A lone tyrosine on a strand marks one side of this site on small ribosomal subunit protein uS19 from Thermosipho africanus. On the other side, a helix runs into a loop carrying a glutamate and two lysines. The binder, an antibody Fv, spans both.

Target sequence: MGRSTKKGPYVDPKLLKKIRQLNEAGEKKIIKTWSRASMIVPEMVGHTIAVYNGLKHIPVYITENMVGHRLGEFSFTRRFGGHADKSASKGQVKK

Starting design: VH: EVQLVESGGGLVQPGRSLRLSCAASGFTFSKYAMNWVRQAPGKGLEWVSGIDRNGDSTSYADSVQGRFTISRDNGKNSLYLQMNSLRAEDTALYFCAKRVYATGSGLFLGVWGQGTMVTVSS VL: QSELTQPRSVSGSPGQSVTISCTGSSSDVVSLNFVHWYQQHPGKAPKLLISGVTNRASGVPDRFSGSKSGNTASLTISGLQAEDEADYYCQSDDVFYPRLVFGTGTDVTVL

All structures and binding effects here are computed estimates that only experiments could confirm. Numbering is sequential along each chain, and residues without a chain label belong to the target.

## Round 1: CDR-H2

Changing heavy-chain aspartate 52 to asparagine gives a large predicted loss against the starting design. The aspartate forms a salt bridge with target Lys29 but lies near the like-charged Glu27. Neutral asparagine only rests against Glu27, so in this setting the lost charge pair may outweigh the relief from repulsion.

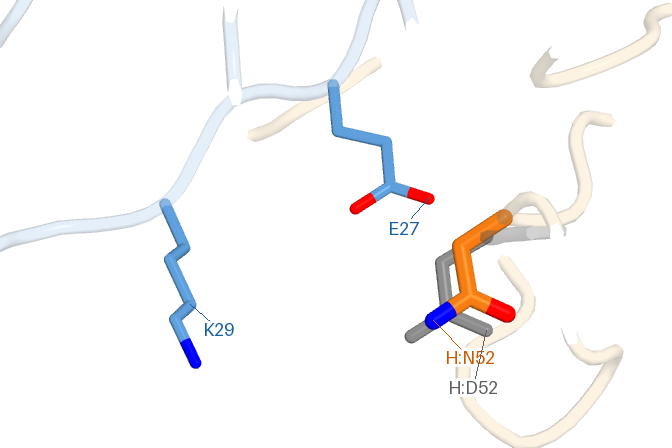
Heavy-chain aspartate 52 (gray) to asparagine (orange), with target Glu27 and Lys29 (blue). Throughout, dashed lines are the polar contacts of just the one model drawn; the text counts only contacts that most of the models share.

## Round 2: CDR-L3

Light-chain aspartate 94 to glutamine leaves predicted affinity about the same. The hydrogen bond to Lys28 involves backbone and survives the replacement. The starting design remains the current lead.

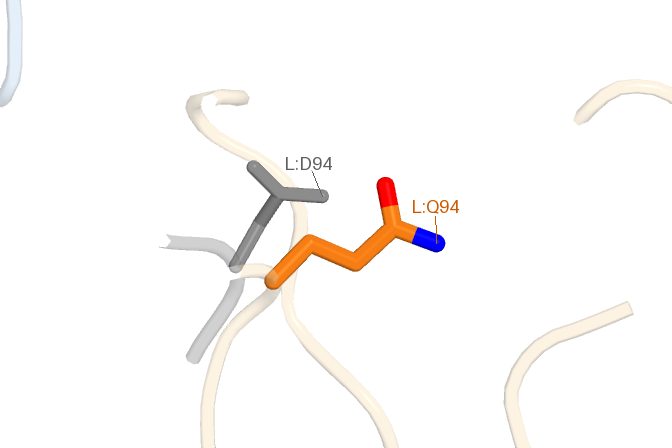
Light-chain aspartate 94 to glutamine, with the old binder laid onto the new pose.

## Round 3: CDR-H1, H2 and L3

Heavy-chain tyrosine 32 to phenylalanine, heavy-chain aspartate 52 to asparagine and light-chain phenylalanine 96 to isoleucine are together expected to reduce affinity. The first position only grazes Glu24 and Ala25 either way. The Lys29 salt bridge disappears again, and the isoleucine trades Thr48 for the target's tail, Val93 to Lys95. Their individual effects cannot be separated.

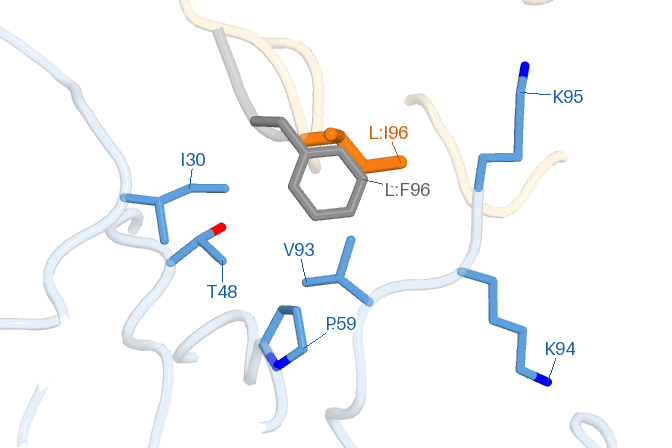
Light-chain phenylalanine 96 to isoleucine, with target Thr48, Val93, Lys94 and Lys95.

## Round 4: CDR-L3

With light-chain valine 95 to lysine, the modelled interaction gets stronger. Lysine keeps the backbone hydrogen bond to Thr48 and the packing against Tyr61, but drops the bond to Lys28. Heavy-chain Asp52 also loses its salt bridge, so the contacts do not explain the gain. This design becomes the current lead.

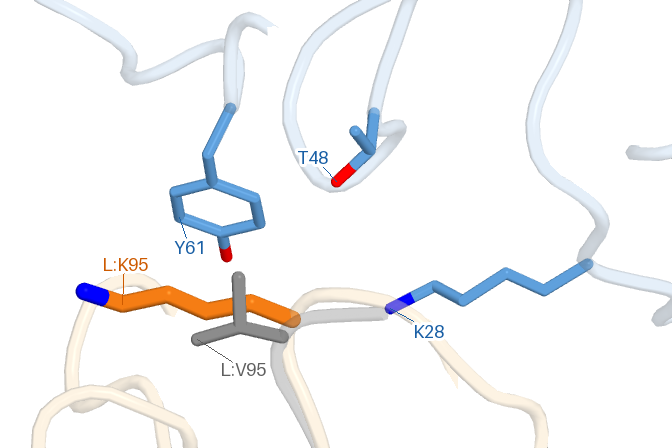
Light-chain valine 95 to lysine, with target Lys28, Thr48 and Tyr61.

## Round 5: CDR-H2 and H3

Pairing heavy-chain aspartate 52 to asparagine with heavy-chain tyrosine 101 to tryptophan brings a predicted loss. Asparagine still touches Glu27. Tryptophan lies against Asn23 and Glu43 and hydrogen-bonds to Asn23, but gives up the tyrosine's bonds to the Glu43 and Val45 backbone. Either replacement could be responsible.

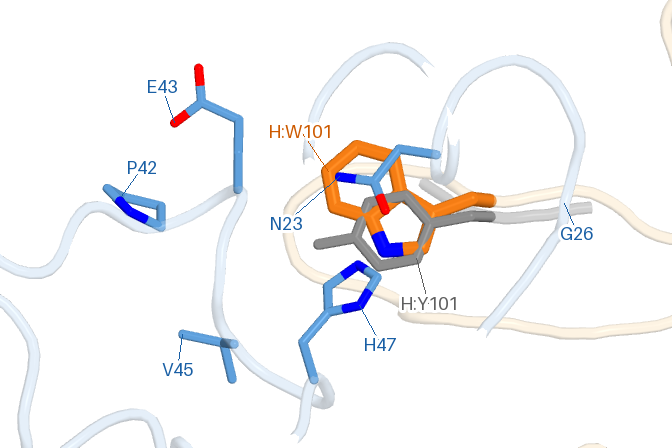
Heavy-chain tyrosine 101 to tryptophan, with target Asn23, Glu43 and Val45.

## Round 6: CDR-H2 and H3

Three heavy-chain replacements, aspartate 52 to asparagine, serine 57 to aspartate and tyrosine 101 to tryptophan, leave the modelled interaction level with the current lead, which stays. Asparagine remains against Glu27, while tryptophan bonds to Asn23 and now reaches Lys28, Gly46 and His47. The new aspartate appears to offset the previous round's loss, although, like the serine, it makes no lasting contact.

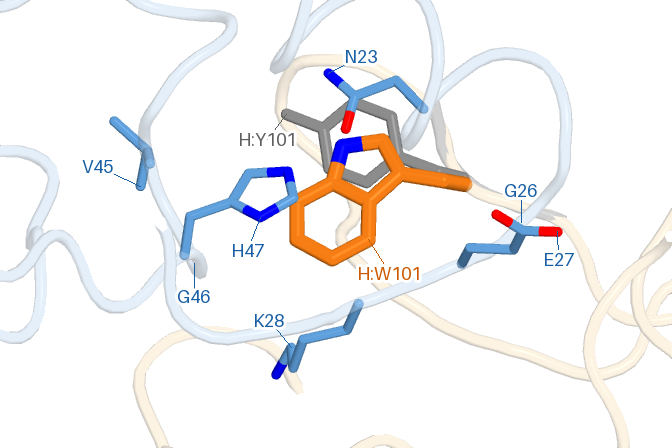
Heavy-chain tyrosine 101 to tryptophan, with target Asn23, Lys28, Gly46 and His47.

## Round 7: CDR-L1 and L3

Light-chain asparagine 33 to arginine with light-chain phenylalanine 96 to threonine makes the modelled interaction much weaker. In the current lead, the asparagine sits against Tyr61 and Thr63, and the phenylalanine covers Thr48. The variant cannot be placed reliably on the target, so the cause is uncertain.

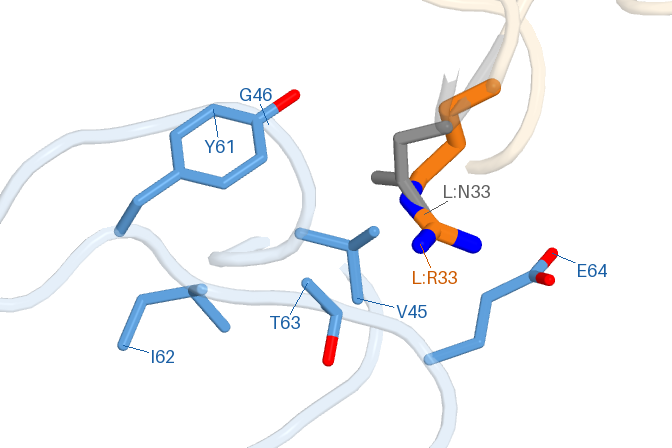
Light-chain asparagine 33 to arginine, with target Val45, Tyr61, Thr63 and Glu64.

## Round 8: CDR-H2 and L3

Heavy-chain aspartate 52 to histidine plus light-chain lysine 95 to valine yields no clear predicted change. Histidine stays against Glu27 without the like charge and bonds to the Lys28 backbone. Valine retains the Thr48 and Tyr61 contacts. Since this undoes a favorable replacement, histidine may be compensating, but neither is carried forward.

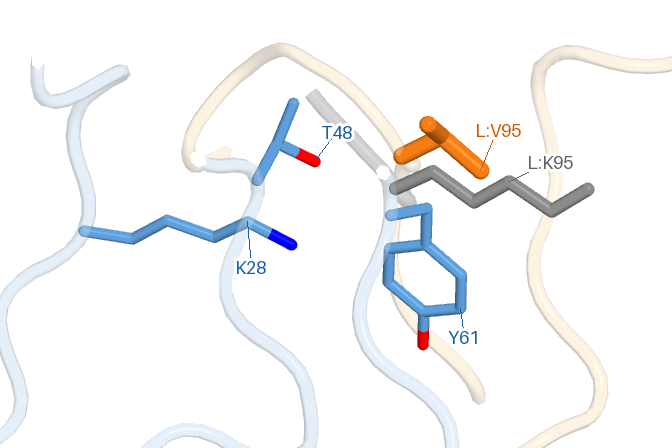
Light-chain lysine 95 to valine, with target Lys28, Thr48 and Tyr61.

## Round 9: CDR-H3 and L3

After heavy-chain arginine 99 to alanine and light-chain lysine 95 to proline, predicted affinity holds steady. Alanine still touches Gly26 but loses the hydrogen bond to it, while proline preserves the Thr48 and Tyr61 contacts. Heavy-chain Asp52 regains Lys29 as light-chain Ser31 leaves Tyr61, possibly an even trade. The current lead stands.

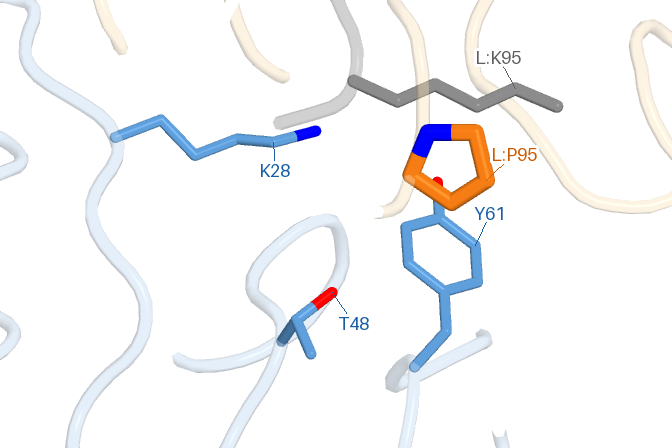
Light-chain lysine 95 to proline, with target Lys28, Thr48 and Tyr61.

## Round 10: CDR-H3

Heavy-chain tyrosine 101 to asparagine is expected to reduce affinity. Asparagine bonds to Asn23 and touches Gly26, but the bonds to the Glu43 and Val45 backbone vanish, and heavy-chain Thr103 leaves Pro42. A short side chain probably cannot span this stretch as an aromatic ring does.

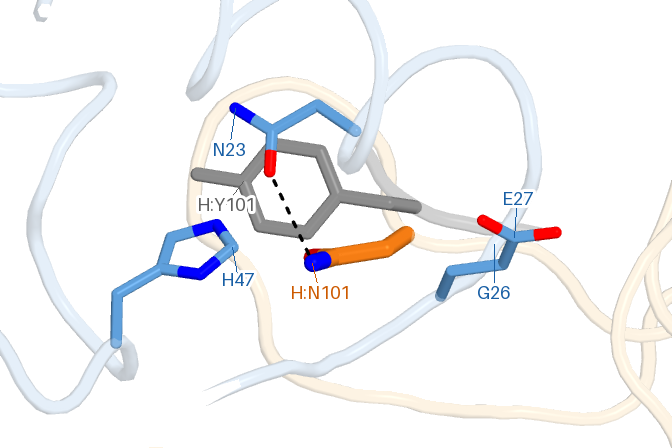
Heavy-chain tyrosine 101 to asparagine, with target Asn23 and Gly26 and the old binder laid onto the new pose.

## Round 11: CDR-H2 and H3

In the heavy chain, arginine 53 to lysine, arginine 99 to serine and tyrosine 101 to tryptophan produce a predicted gain. Lysine gives up the salt bridge with Glu27 but keeps the backbone hydrogen bond. Serine holds Gly26 as arginine did, with far less bulk.

Tryptophan exchanges the tyrosine's backbone partners for a bond to Asn23 and spreads over Lys28, Gly46 and His47, and heavy-chain Asp52 pairs with Lys29 again. The small serine may make room for the larger ring, though no replacement is isolated here. All three enter the current lead.

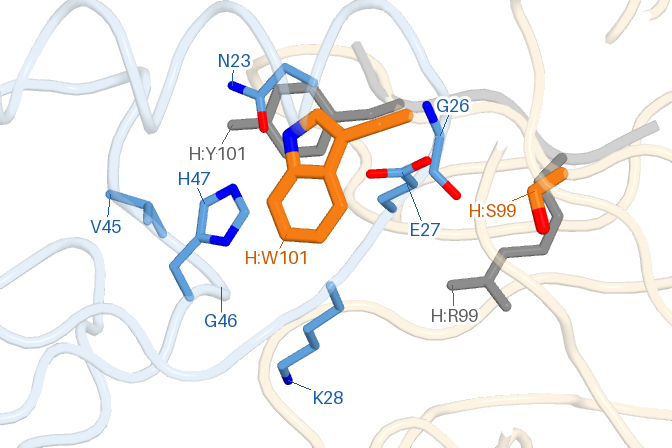
Heavy-chain tyrosine 101 to tryptophan and arginine 99 to serine, with target Asn23, Gly26, Lys28, Gly46 and His47.

## Round 12: CDR-H1 and H3

Heavy-chain lysine 31 to tyrosine with heavy-chain leucine 107 to alanine causes a large predicted loss. The first position merely brushes Glu24 and Ala25 in both designs. Leucine rests on Gly26, which alanine scarcely reaches, and heavy-chain Ser99, Trp101 and Thr103 all lose contacts. The leucine may brace CDR-H3, although the tyrosine could share the blame.

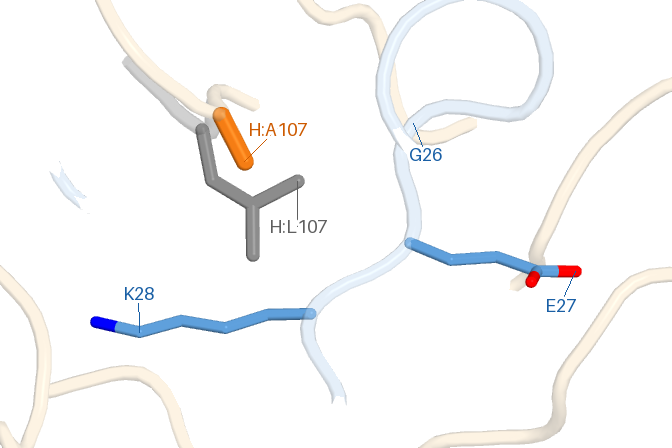
Heavy-chain leucine 107 to alanine, with target Gly26, Glu27 and Lys28.

## Round 13: CDR-H2 and L1

Combining heavy-chain serine 57 to aspartate with light-chain asparagine 33 to glutamate is expected to enhance affinity. Where serine hardly meets Lys29, aspartate forms a salt bridge. Glutamate keeps Tyr61, extends to Val45 and Thr63, and bonds to the Glu64 backbone despite their like charges. Either or both may help, and both join the current lead.

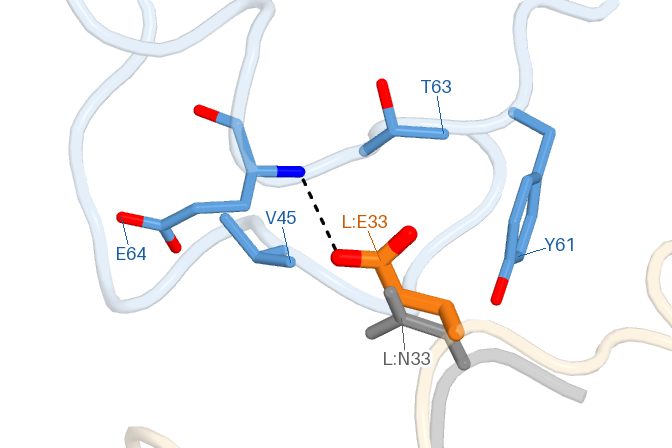
Light-chain asparagine 33 to glutamate, with target Val45, Tyr61, Thr63 and Glu64.

## Round 14: CDR-L1

Light-chain glutamate 33 to threonine makes little difference to the modelled interaction. Threonine loses Val45, Thr63 and Glu64, but hydrogen-bonds to Tyr61 and removes the like-charge pairing. These effects may cancel, and glutamate stays.

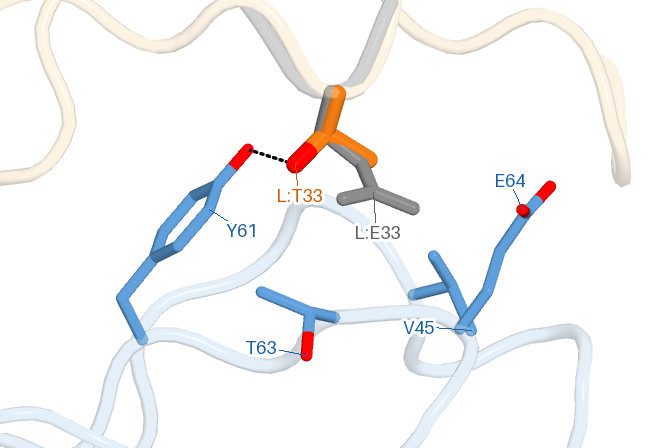
Light-chain glutamate 33 to threonine, with target Val45, Tyr61, Thr63 and Glu64.

## Round 15: CDR-L1

With light-chain serine 31 to tyrosine, the modelled interaction gets slightly weaker. The ring touches Tyr61 but lacks the serine's hydrogen bond, and light-chain Phe96 slips off Thr48. A compact hydroxyl side chain seems a marginally better fit.

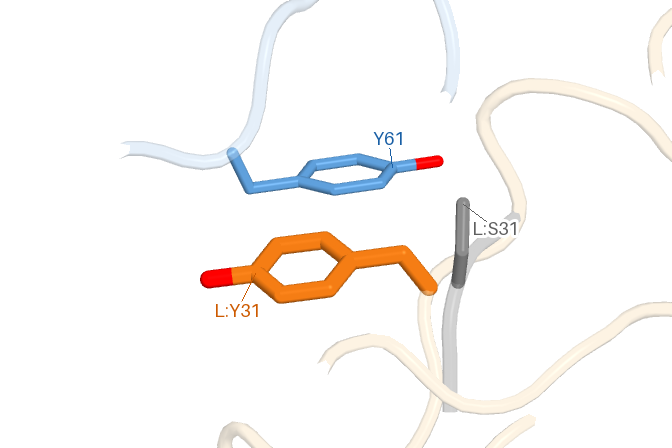
Light-chain serine 31 to tyrosine, with target Tyr61.

## Round 16: CDR-L1

Light-chain phenylalanine 34 to tyrosine is predicted to be roughly neutral. The ring stays on Val45, leaves Gly46 and gains a hydrogen bond to Glu64. That bond may only repay the cost of stripping water from the polar groups, and phenylalanine is retained.

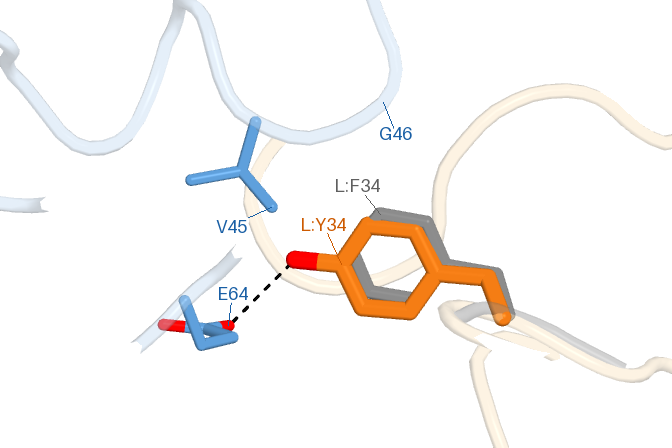
Light-chain phenylalanine 34 to tyrosine, with target Val45, Gly46 and Glu64.

## What the predictions favor

The best design comes from round 13, with a large predicted gain over the start. It carries heavy-chain Lys53, Asp57, Ser99 and Trp101, and light-chain Glu33 and Lys95.

Final design: VH: EVQLVESGGGLVQPGRSLRLSCAASGFTFSKYAMNWVRQAPGKGLEWVSGIDKNGDDTSYADSVQGRFTISRDNGKNSLYLQMNSLRAEDTALYFCAKSVWATGSGLFLGVWGQGTMVTVSS VL: QSELTQPRSVSGSPGQSVTISCTGSSSDVVSLEFVHWYQQHPGKAPKLLISGVTNRASGVPDRFSGSKSGNTASLTISGLQAEDEADYYCQSDDKFYPRLVFGTGTDVTVL

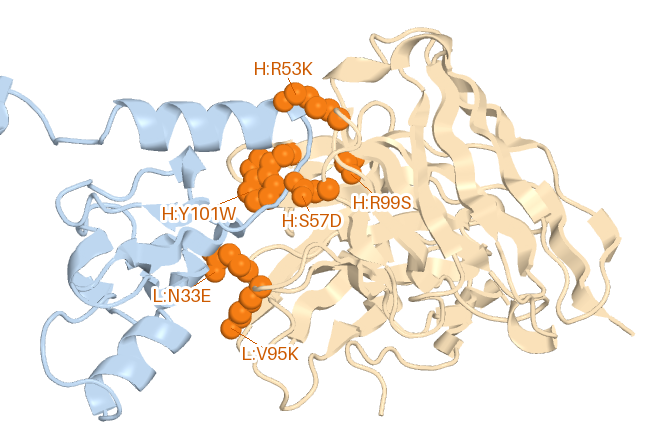
The final complex, with the target pale blue, the binder pale orange and side chains that differ from the start as orange spheres.

Around target Asn23 and Gly26, the predictions favor a large aromatic at heavy-chain 101, with tryptophan faring best alongside heavy-chain Lys53 and Ser99. They also favor keeping heavy-chain Leu107. Aspartates at heavy-chain 52 and 57 suit target Lys29, although a salt bridge there is not always required.

Along target Thr48 and Tyr61, the preferred light chain offers a small hydrogen-bonding residue at 31, glutamate or threonine at 33, an aromatic at 34, lysine at 95 and phenylalanine at 96.

Single replacements argue against asparagine at heavy-chain 52 or 101 and, mildly, tyrosine at light-chain 31. Shrinking heavy-chain 107 or light-chain 96, or placing arginine at light-chain 33, also looks risky, though those predicted losses come only from combined replacements.